# An antibody Fv against a Streptomyces PTS EIIA type-2 domain-containing protein

## The starting design and its site

The starting design was an antibody Fv of 238 residues, directed at a PTS EIIA type-2 domain-containing protein from Streptomyces. All structures and outcomes described here were predicted by a model, and experiments might show different effects on binding.

Target sequence, possibly a single domain of the protein: MLSGYLTEETVSVRLGAGDKEGAIHEMARLLARSGKVADVDELVATALRREEQGTTGLGEEIAIPHAKTDAVTAPVVGFARSAEGIEWGSLDGTRAKLVFMIAVPEAAAGDEHLRILALLSRKLMDTGFRERLTAAADESAVLGVLREVG

Starting design: VH: QVQLLESGGKLVKPGGSLRLSCAASGFTKSDPFSIWIRQAPGKGLEWISYINNYDGFKIYADSLMGRFTISRDNAKNSLYLQMNSLRTEDTAVYYCARREQKKKKKKRPGYRIDHWGQGTLVTVSS VL: DIVMTQSPLSLPVTPGEPASISCRSSQSSPRSYRKRNREWYLQKPGQSPQLLIYLASKRASGVPDRFSGSGSGTDFTLKISRVEAEDAGVYYCMQRIMLMLTFGGGTKVEIK

Residues are numbered sequentially along each chain, without an antibody numbering scheme. Binder residues are marked heavy-chain or light-chain, and all others belong to the target.

The Fv lay across a surface of helices and loops. In CDR-H2, heavy-chain Y54 rested on Q53 and G54, heavy-chain D55 paired with R50, and heavy-chain F57 covered L114, L117 and A118. CDR-H3 met the loop bearing L91, CDR-L3 lay between E60 and the helix carrying M125, and CDR-L1 made polar contacts with E60 and E131. Each trial was compared with the reference, the best design up to that point.

## The light-chain loops around E60 and M125

Trial 1 combined light-chain S29I and R36Y in CDR-L1. The serine had hydrogen-bonded to E131, while the arginine only grazed D92. The design ranked level with the reference, and neither mutation was kept. The isoleucine found no steady partner, and the tyrosine lay against D92 and G93. Gains and losses may have cancelled, or neither position mattered much.

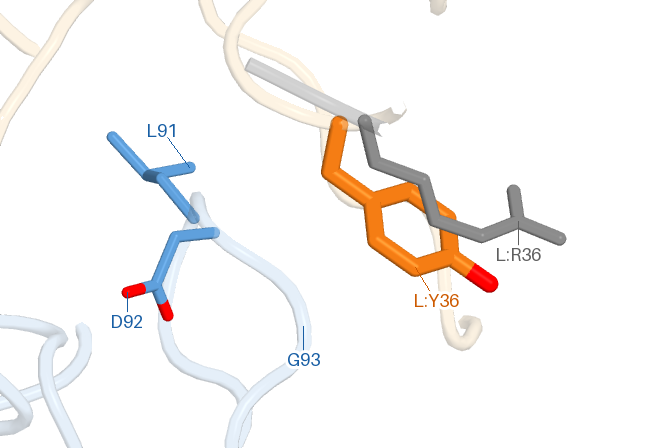
Light-chain R36Y near target L91, D92 and G93, with the old binder laid onto the new pose; the old side chain is gray, the new one orange and target residues blue. The close-ups each come from a single predicted structure, whose polar contacts are dashed; the text counts only contacts that most of the models share.

Trial 2 made light-chain M98Y in CDR-L3, where the methionine had nestled among L58, E60, I62, S121, L124 and M125. The variant was predicted to bind far worse and was discarded. The model could not place the tyrosine with confidence. A flexible methionine can follow the contours of a largely hydrophobic pocket, which probably could not accommodate a broad, rigid ring.

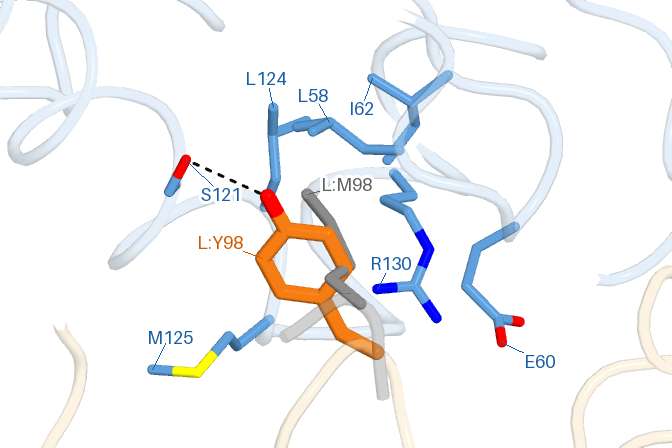
Light-chain M98Y with target L58, E60, I62, S121, L124, M125 and R130.

In trial 3, light-chain Y33W replaced a CDR-L1 tyrosine that had no stable contact with the target. The score was essentially unmoved, so the tyrosine stayed. Although the tryptophan reached E60, E61 and T94, laying a ring on this polar, acidic surface apparently offered little.

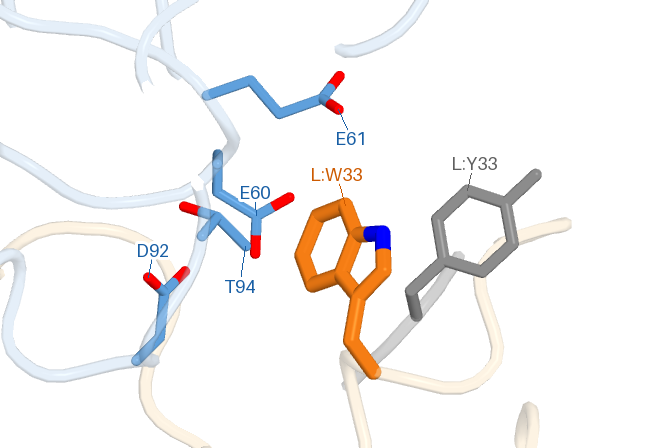
Light-chain Y33W near target E60, E61, D92 and T94, with the old binder superposed on the new pose.

Trial 4 introduced light-chain I97H in CDR-L3, where the isoleucine had touched E60 and M125. By the model, this design was about as likely to bind as the reference, which was retained. The histidine hydrogen-bonded to E60 but left M125, suggesting an even exchange of a hydrophobic contact for a polar one.

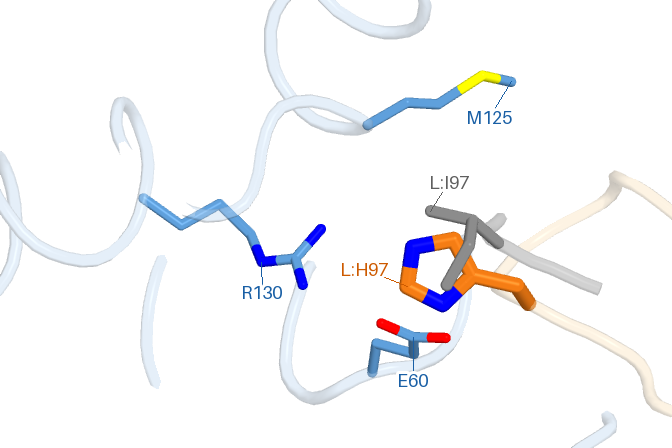
Light-chain I97H with target E60, M125 and R130.

## CDR-H2, CDR-L1 and the target's charged residues

Trial 5 paired heavy-chain D55E with light-chain Q27Y. The aspartate had formed a salt bridge with R50 and a hydrogen bond to H66, whereas the glutamine, in CDR-L1, had only brushed M125 and T127. The modelled interface improved, and the double mutant became the reference.

The glutamate preserved both polar interactions and, being one methylene longer, also packed against R50, H66 and L114. The tyrosine lay on E60 and hydrogen-bonded to E60 and R130. Elsewhere, heavy-chain R108 settled against G93 and light-chain L99 against L58, while heavy-chain G110 lost a backbone hydrogen bond to L91. Greater reach plausibly helped at either mutated site, but their contributions were never separated.

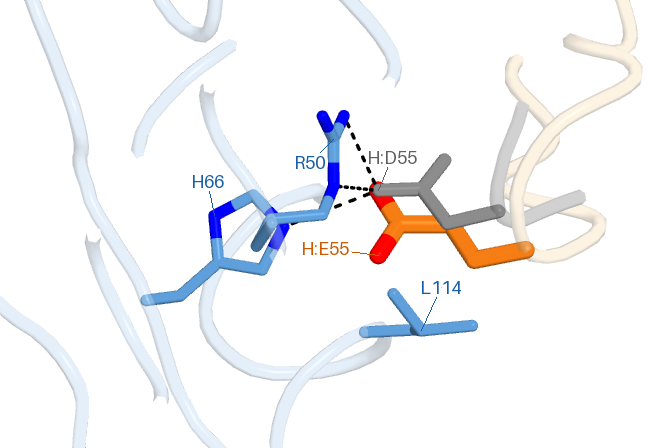
Heavy-chain D55E with target R50, H66 and L114.

## The heavy-chain loops facing L91 and Q53

Trial 6 tested heavy-chain P109Y in CDR-H3, replacing a proline that rested on L91. The result ranked about the same as the reference and was not adopted. The tyrosine maintained the L91 contact and extended to G93, but heavy-chain R108 no longer packed there. The larger ring may simply have redistributed contacts along this loop.

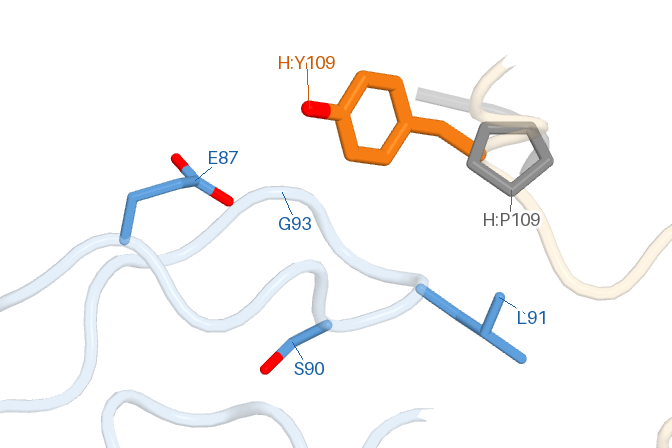
Heavy-chain P109Y with target E87, S90, L91 and G93.

Trial 7 made heavy-chain P32S, at a CDR-H1 position with no lasting target contact. This design was superior by the score and took over as the reference. The serine had no steady partner either, and the only contact change was that light-chain M100 left R122, so the contacts did not explain the gain. Removing proline's backbone constraint may have let the loop settle more favorably.

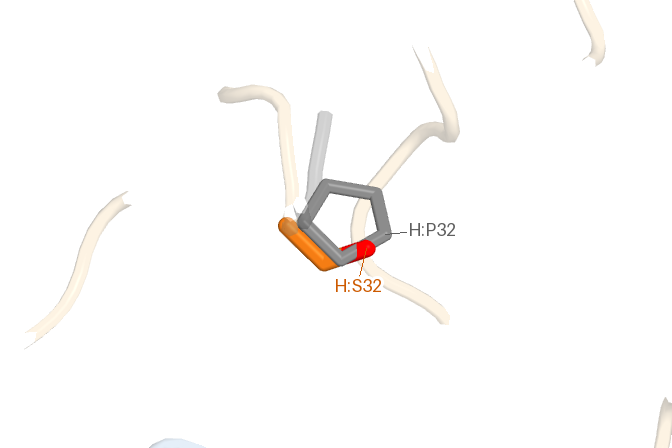
Heavy-chain P32S, with no target residue near enough to be drawn.

In trial 8, heavy-chain Y54A truncated a CDR-H2 tyrosine that had packed against R50, Q53 and G54 and hydrogen-bonded to the Q53 backbone. The modelled interface deteriorated sharply, and the tyrosine was kept. Alanine touched only Q53. Since a glycine such as the target's G54 leaves the backbone exposed, a flat ring with a hydroxyl probably suited this surface in a way that a methyl group could not.

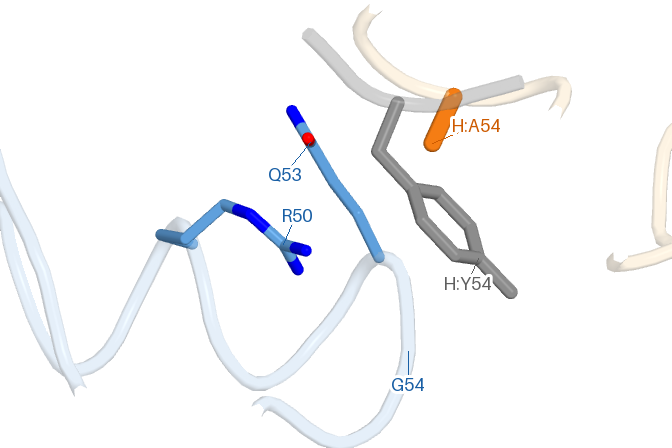
Heavy-chain Y54A with target R50, Q53 and G54.

## CDR-L3 on M125 and CDR-H3 on the L91 loop

Trial 9 made light-chain M100V in CDR-L3, where the methionine had leaned on M125. The variant was predicted to bind better and became the reference. Valine touched the same residue, while heavy-chain E55 lost its hydrogen bond to H66. These contacts gave no clear reason for the gain, though a compact, β-branched side chain may have fitted more neatly or steadied the loop.

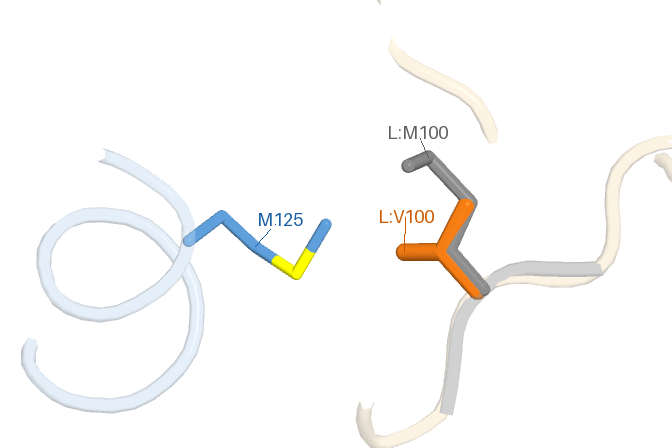
Light-chain M100V beside target M125.

Trial 10 tried heavy-chain R108V in CDR-H3. The arginine had packed on G93 and hydrogen-bonded to its backbone. The design ranked worse and was set aside. Valine made only glancing contact with L91, and presumably lacked both the length and the hydrogen-bond donors to engage G93.

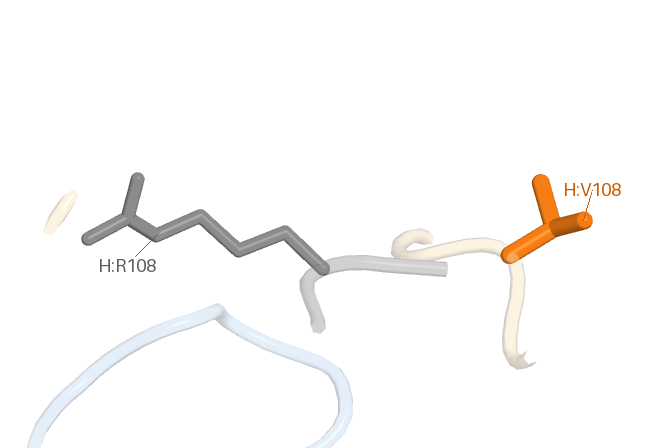
Heavy-chain R108V, with the old binder laid onto the new pose and no target residue close enough to show.

Trial 11 returned to the side chain resting on M125 with light-chain V100L. By the model, this variant was less likely to bind, so valine remained. Leucine still touched M125, but light-chain I97 lost its contact there and heavy-chain R108 stopped packing on G93. As valine had outranked both methionine and leucine, the position seemed to prefer a short hydrophobic residue, perhaps because longer ones crowded their neighbors.

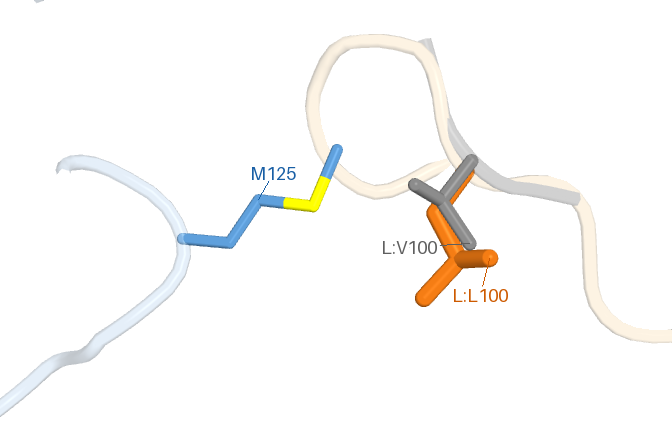
Light-chain V100L beside target M125.

Trial 12 combined heavy-chain R108V with light-chain I97H, replacing the arginine on G93 and the isoleucine on E60 and M125. The pair was inferior by the score and was not carried forward. The valine had no steady contact, while the histidine lay on M125 and hydrogen-bonded to its backbone. Heavy-chain F57 also lost L114, and heavy-chain R99 lost L91. Heavy-chain R108V had already been unfavorable alone, and the histidine did not rescue it.

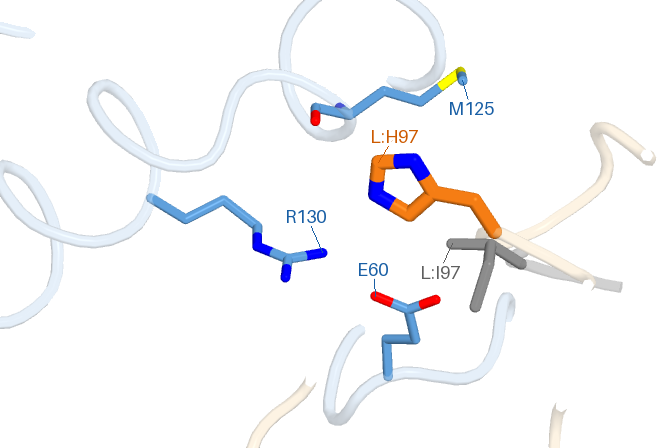
Light-chain I97H in the double mutant, with target E60, M125 and R130.

Trial 13 applied light-chain I97H by itself, again removing the isoleucine that spanned E60 and M125. Predicted binding was worse, and the reference stood. The histidine touched only M125, without the hydrogen bond to E60 seen in trial 4, and light-chain M98 lost contact with S121. Light-chain Y27, introduced since that trial, now engaged E60 and may have left the histidine no compensating partner. A mutation that was neutral in one background was thus unfavorable in another.

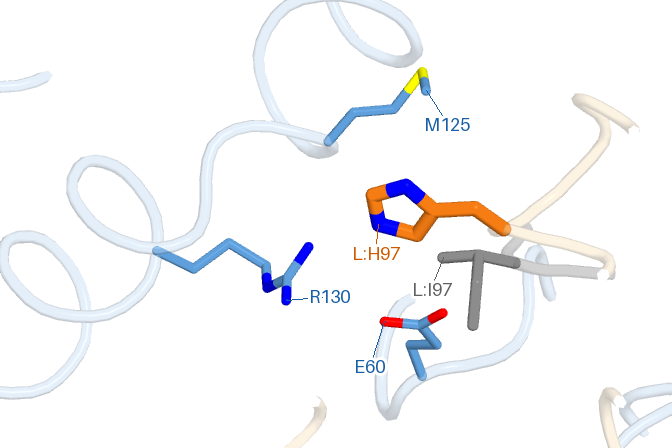
Light-chain I97H as a single mutation, with target E60, M125 and R130.

Trial 14 made heavy-chain P109K, replacing the proline on L91. It ranked worse, and the proline was retained. Lysine made no stable contact, and heavy-chain R108 no longer packed on G93. Proline and tyrosine had both covered L91 and ranked alike, which suggested that this leucine needed a nonpolar face that a mobile, charged side chain supplied poorly.

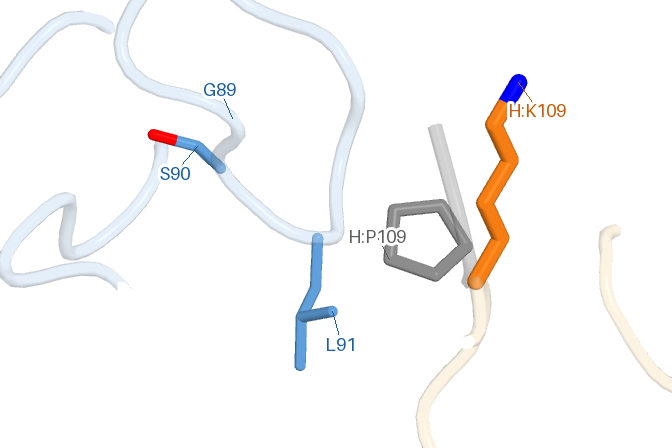
Heavy-chain P109K with target G89, S90 and L91.

## The resulting interface

The best design was that of trial 9, carrying heavy-chain P32S and D55E and light-chain Q27Y and M100V. It ranked far better than the starting design, and its interface was predicted with confidence.

Final design: VH: QVQLLESGGKLVKPGGSLRLSCAASGFTKSDSFSIWIRQAPGKGLEWISYINNYEGFKIYADSLMGRFTISRDNAKNSLYLQMNSLRTEDTAVYYCARREQKKKKKKRPGYRIDHWGQGTLVTVSS VL: DIVMTQSPLSLPVTPGEPASISCRSSYSSPRSYRKRNREWYLQKPGQSPQLLIYLASKRASGVPDRFSGSGSGTDFTLKISRVEAEDAGVYYCMQRIMLVLTFGGGTKVEIK

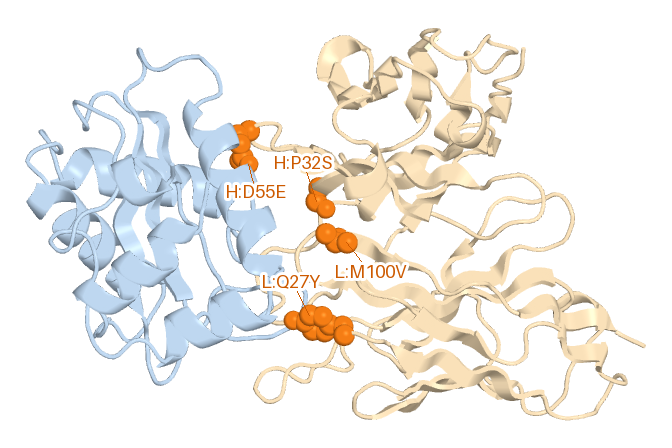
The whole final complex, with the target pale blue, the binder pale orange and the side chains that differ from the start as orange spheres.

The predictions favored a flexible hydrophobic residue, light-chain M98, in the pocket lined by L58, I62, L124 and M125, flanked by isoleucine at light-chain 97 and a compact valine at light-chain 100. On the heavy chain, they favored tyrosine at 54 over Q53 and G54, arginine at 108 to reach the G93 backbone, a ring at 109 against L91, and serine over proline at 32. Heavy-chain E55 against R50 and light-chain Y27 against E60 and R130 were favored as a pair. Heavy-chain F57 on the L114 helix and the salt bridge from heavy-chain D62 to R122 persisted but were never varied.

The predictions argued most strongly against tyrosine at light-chain 98 and alanine at heavy-chain 54. They also disfavored longer side chains at light-chain 100, valine at heavy-chain 108, lysine at heavy-chain 109 and, in the improved background, histidine at light-chain 97. Adding aromatic bulk at light-chain 33 or 36 created contacts but brought no predicted gain in the variants tried.